# Side chains at the interface of a minibinder and a bacterial cupin

The target, a bacterial cupin type-2 domain-containing protein: MKISANKLLQQIPGAITENWPMGERFARGLNHGSMSVELYAPQNEDPQKPHDQDELYFIIEGSSLLLIEDSEFECAPGDAFFVKAGQAHHFFKFSEDFKTWVVFWGPMGGEADLP

The starting binder, of 87 residues: MSREELIEEIRATLSEIGKFMNKEDAAYQRMVRSFRDYVRSMSRNALERLIRATERVLEEHAERLSEEQIALFIRAYELMEELRALQ

The predicted pose of the binder on its target:
Amino acid sequence: MKISANKLLQQIPGAITENWPMGERFARGLNHGSMSVELYAPQNEDPQKPHDQDELYFIIEGSSLLLIEDSEFECAPGDAFFVKAGQAHHFFKFSEDFKTWVVFWGPMGGEADLP
Amino acid sequence: MSREELIEEIRATLSEIGKFMNKEDAAYQRMVRSFRDYVRSMSRNALERLIRATERVLEEHAERLSEEQIALFIRAYELMEELRALQ
């Protein structure tokens, strides 16, 4: 199965919801089990709260800073970032064309490292 | 109980359910994804999907669950109903 960032971007802004009064800045590309893959294209600010699943970001285009807890990272196309379930994080100072894949998966609270 | 408090109680209850559920179970996986979807959007449609996903786990596993385990699903459902009433 193939998902296209360009086709998903055409769906943004998505539904107007309480947390996204200007429309959702993400679009679901696929689901499989607990996993989902979405395109995320924040605008103005990134309002996200910690998530209950582990997640990976794969930067597609543009630039941004990413704060994960107390660590700050520069984001560029081709970078990947792992965020554990429950970790506070958000993108900021991002370019107008900034967009990323985000993959969520796993159980409530994330997976433990293997022994 | 506020909406935020209800969500936290639901999160805690679903976490307790996760301790005895097979993490590879398809219905359980859908419930977990549905909860994340609801928390992210706070939409009425996402809450309805979460409620349905939770009911499906209970329906598929009821014969194998203890009374204590069933009570956790009932608590989760009651909290979700209270949350729906606040919409």

The site combines target strands, bearing Arg28, Glu38, Gln53 and Phe104, with loops around Asn19, Gly33, Asp52 and Met108. The binder meets it mainly through helix 2, with help from helix 1 and loop residues.

All structures and binding changes here come from a computational prediction of each variant's interface, not from measurement. Each mutation is made in the parent, the best design so far.

## Contacts along the target's loops

Problem: Could tryptophan in place of Arg33, in the binder's helix 2, boost binding?

Solution: No, predicted binding falls. Tryptophan keeps the contacts with target Asn31 and Gly33 and trades a like-charge approach to Arg28 for packing. However, binder Arg40 loses its packing on target Phe104, which may outweigh that relief.

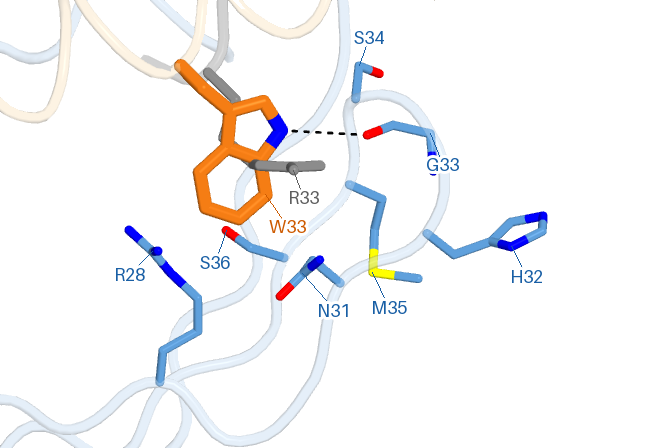
Tryptophan (orange) in place of Arg33 (gray), with target residues including Arg28, Asn31 and Gly33 in blue. Dashes in these pictures mark polar contacts in a single prediction; only those that persist from model to model count as bonds in the text.

Problem: Will phenylalanine in place of Leu14, in helix 1, let the binder engage the target more strongly?

Solution: No, less strongly in the model. Leucine only grazes target Met108, whereas the ring packs against it. Binder Arg40 also comes near the like-charged target Arg28, a possible cause of the decline.

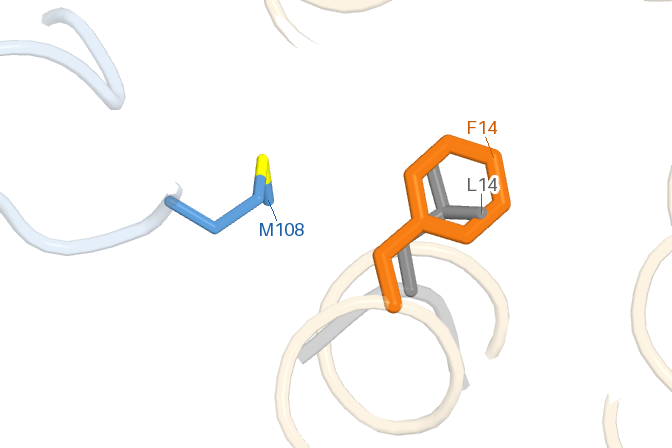
Phenylalanine in place of Leu14, with target Met108.

Problem: Does the variant with glycine in place of Ser43, in the loop after helix 2, retain less affinity than the parent?

Solution: No, it is predicted to hold more, and it becomes the parent. Serine's packing on target Thr17 dwindles to a light touch, while binder Arg33 gains packing on target Ser34. Glycine's flexibility may help the helix settle.

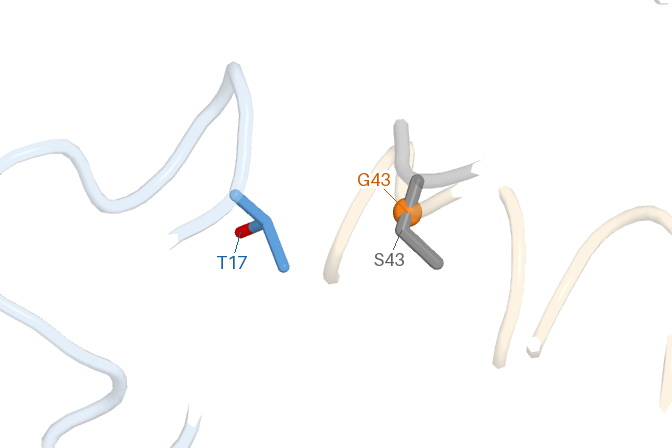
Glycine in place of Ser43, with target Thr17.

## The target's strands and their borders

Problem: Could glutamine in place of Arg36, in helix 2, strengthen binding?

Solution: No, computed binding drops. Arginine forms a salt bridge with target Glu38 and hydrogen bonds with Ser36 and Gln53. Glutamine still packs on Gln53 and Phe104 but bonds to the Asp52 backbone instead, probably a poor substitute for a charge pair. Binder Ser41 also loses contacts with target Thr17 and Asn19.

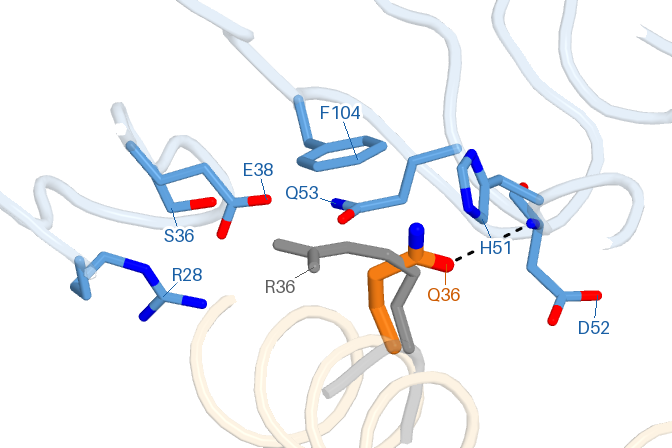
Glutamine in place of Arg36, with target Ser36, Glu38, Asp52 and Gln53.

Problem: Will arginine in place of Ser15, in helix 1, make the binder grip more strongly?

Solution: No, it is expected to grip about as strongly, so serine stays. Serine scarcely reaches target Met108; arginine packs on it and forms a salt bridge with Asp52. That acid already pairs with binder Arg11, so a second partner may add little.

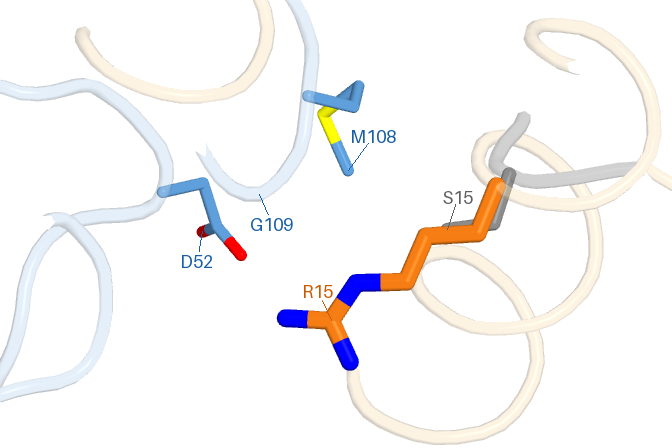
Arginine in place of Ser15, with target Asp52 and Met108.

Problem: Does asparagine in place of Ser41, at the end of helix 2, leave less affinity than the parent has?

Solution: Yes, far less is predicted. Ser41 makes hydrogen bonds involving backbone atoms with target Thr17 and Asn19. Asparagine keeps the Thr17 packing and bonds to target Glu24 but loses both original bonds, suggesting that a larger side chain spoils a close fit.

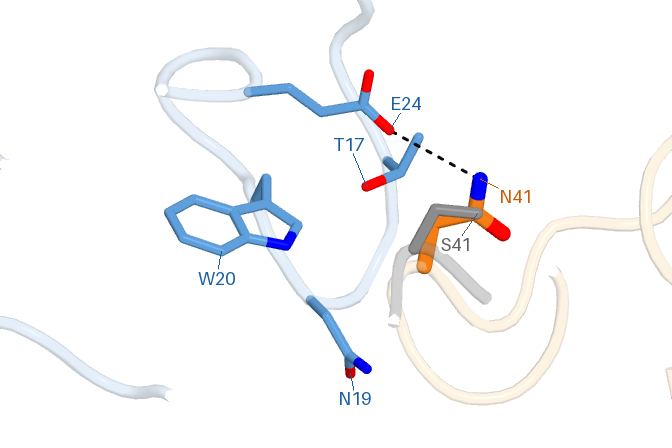
Asparagine in place of Ser41, with target Thr17, Asn19 and Glu24.

Problem: Could glutamate in place of Arg36, in helix 2, boost binding?

Solution: No, modelled binding weakens. Glutamate bonds to target His51 and the backbone of Asp52 and Gln53, but forfeits the Glu38 salt bridge and brings negative charge beside Asp52. Binder Ser41 again loses contacts with target Thr17 and Asn19, though it gains Glu24. This acidic patch appears to prefer a cation.

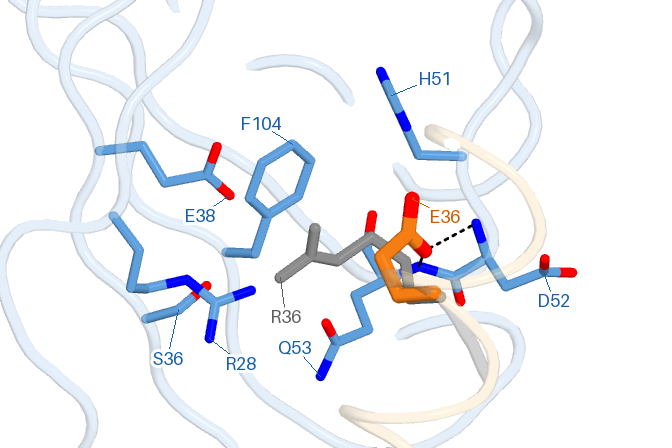
Glutamate in place of Arg36, with target Glu38, His51 and Asp52.

## The patch at target Pro107 and Met108

Problem: Will tyrosine in place of Val32, in helix 2, let the binder engage more strongly?

Solution: No, far less strongly by prediction. Tyrosine keeps valine's packing on target Gln53, Pro107 and Met108 and adds hydrogen bonds to the backbone from Gly106 to Met108. Yet binder Arg33 loses target Ser34, and binder Phe35 loses target Asp52. The bulky ring may displace the helix.

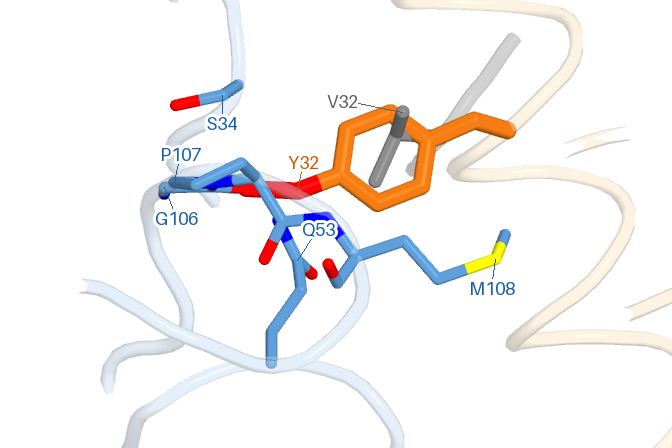
Tyrosine in place of Val32, with target Gln53, Gly106, Pro107 and Met108.

Problem: Does the variant with aspartate in place of Val32 retain less affinity than the parent?

Solution: Yes, its computed affinity is much lower. Valine's packing gives way to faint contact with target Met108, and binder neighbours lose packing on target Ser34 and Asp52. A largely nonpolar patch probably cannot repay the cost of stripping water from a carboxylate.

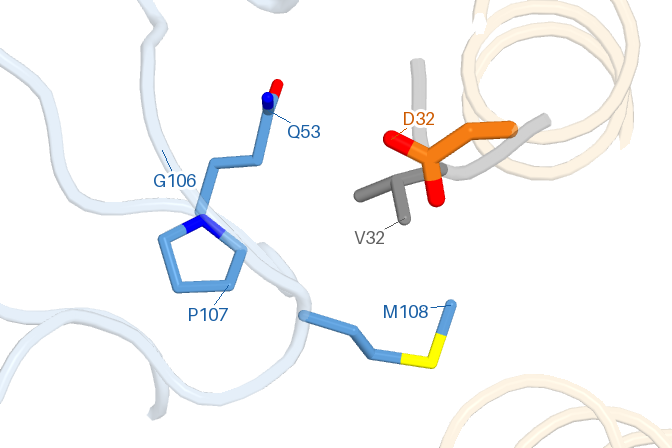
Aspartate in place of Val32, with target Gln53, Pro107 and Met108.

## The loops bearing target Glu18, Gly33 and Asp52

Problem: Could asparagine in place of Met42, in the loop after helix 2, improve binding?

Solution: No, it is expected to reduce binding. Methionine lies against target Glu18 and Asn19. Asparagine adds a hydrogen bond to Glu18 but loses Asn19, perhaps because it is too short. Binder Arg33 also slips from target Ser34.

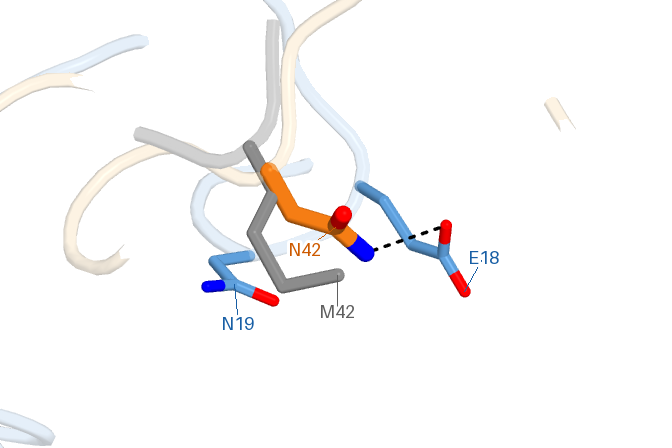
Asparagine in place of Met42, with target Glu18 and Asn19.

Problem: Will valine in place of Arg11, in helix 1, give a stronger hold on the target?

Solution: No, the predicted hold is far weaker. Arginine packs against target Asp52 and forms a salt bridge with it, a pairing that short, uncharged valine cannot supply. That loss is a plausible cause, but the variant cannot be placed reliably, so its contacts are unknown.

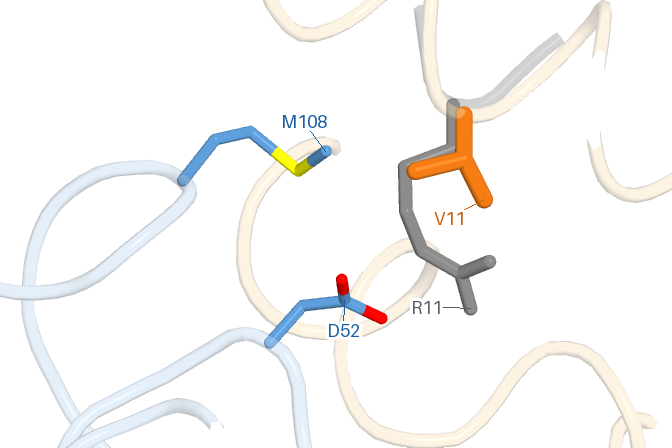
Valine in place of Arg11, overlaid on the parent's pose, with target Asp52 and Met108.

Problem: Does asparagine in place of Gln29, in helix 2, cost the binder affinity?

Solution: No, modelled affinity is about the same, and glutamine stays. Both amides rest against target Gly33 and Ser34. Binder Val32 and Arg36 each shed some packing, without evident cost.

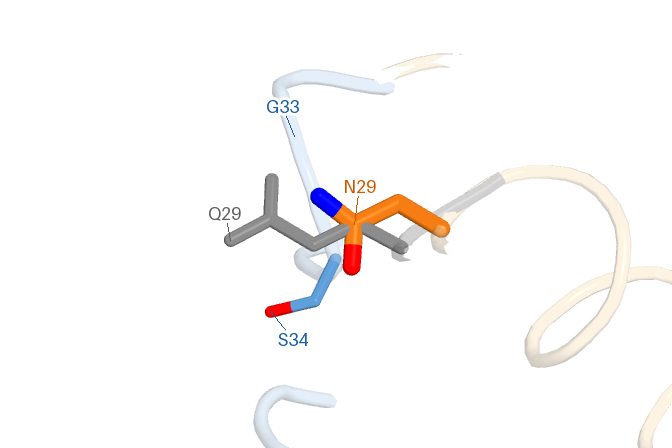
Asparagine in place of Gln29, with target Gly33 and Ser34.

Problem: Could lysine in place of Arg3, in helix 1, boost binding?

Solution: Yes, predicted binding rises, and this variant becomes the parent. Lysine keeps the salt bridge to target Glu18 without arginine's packing. Binder Arg11 gains packing on target Met108, and binder Ser41 trades packing on target Thr17 for a hydrogen bond to Glu24. The benefit may lie in these indirect adjustments.

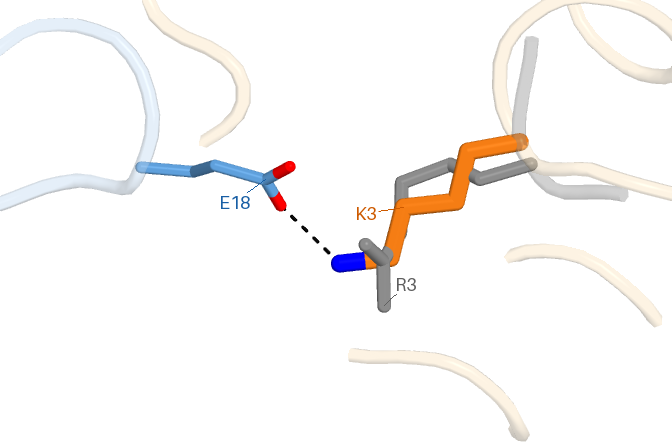
Lysine in place of Arg3, with target Glu18.

Problem: Will arginine in place of Ser15 let this new parent engage more strongly?

Solution: No, about as strongly in the model, and serine again stays. Both residues merely brush target Met108, and this time arginine forms no salt bridge.

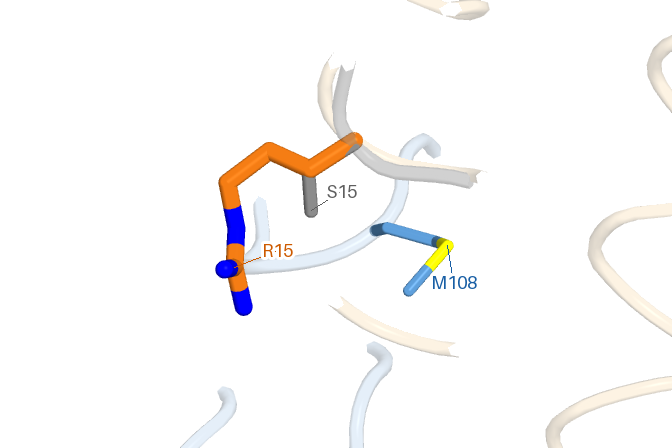
Arginine in place of Ser15, with target Met108.

Problem: Does the variant with lysine in place of the loop residue Met42 retain less affinity?

Solution: No, it is predicted to retain about the same, and methionine is kept. Both pack along target Glu18 and Asn19. Together with the asparagine result, this suggests that length matters more than charge here.

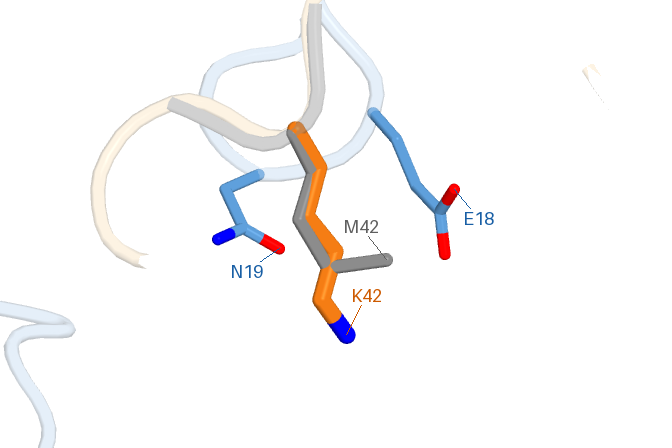
Lysine in place of Met42, with target Glu18 and Asn19.

## The middle of binder helix 2

Problem: Could glutamine in place of Arg36 boost binding now that the binder carries Lys3?

Solution: No, computed binding falls sharply. Glutamine hydrogen-bonds to target Gln53 and the Asp52 backbone but lacks arginine's links to Glu38 and Ser36. Binder Ser41 keeps its contacts this time, which points to those missing links as the common problem.

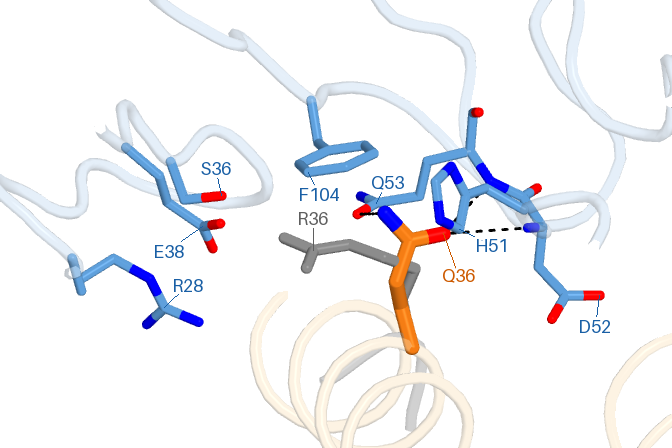
Glutamine in place of Arg36, with target Ser36, Glu38, Asp52 and Gln53.

Problem: Will valine in place of Phe35 let the binder engage more strongly?

Solution: No, less strongly by prediction. The ring spans target Asp52 and Met108, while valine reaches only Met108. Binder Arg11 and Arg36 also lose packing, although binder Tyr28 gains a hydrogen bond to the Met108 backbone. The ring may help seat both arginines.

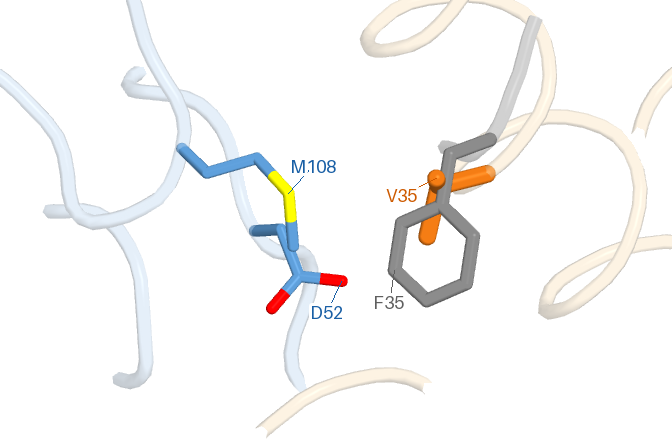
Valine in place of Phe35, with target Asp52 and Met108.

## The whole interface

The best design carries glycine in place of Ser43 and lysine in place of Arg3, and is predicted to bind far better than the start, with a confidently modelled interface.

Its sequence: MSKEELIEEIRATLSEIGKFMNKEDAAYQRMVRSFRDYVRSMGRNALERLIRATERVLEEHAERLSEEQIALFIRAYELMEELRALQ

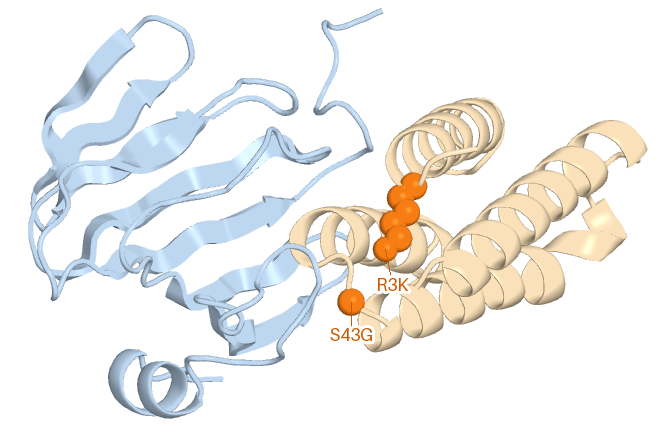
The final complex, with the target pale blue, the binder pale orange and the side chains that differ from the start as orange spheres.

The predictions favor positive binder side chains facing the target's acids: Arg36 at Glu38, Arg11 at Asp52 and Lys3 at Glu18. Binder Arg40 and Asp37 also form salt bridges, with target Glu38 and Arg28, though no variant tests them. Near target Met108, the preference is for compact, nonpolar Val32 and aromatic Phe35. Along the target loop from Thr17 to Asn19, it is for small Ser41, a long side chain at binder position 42 and glycine at 43. Binder positions 15 and 29 tolerate the mutations tried.

The predictions disfavor replacing Arg11 or Arg36 with shorter neutral residues, placing acids at binder positions 32 or 36, adding aromatic bulk at 14, 32 or 33, and enlarging Ser41. An extra hydrogen bond tends to be a poor trade when it costs an existing salt bridge, backbone bond or neighbour's packing.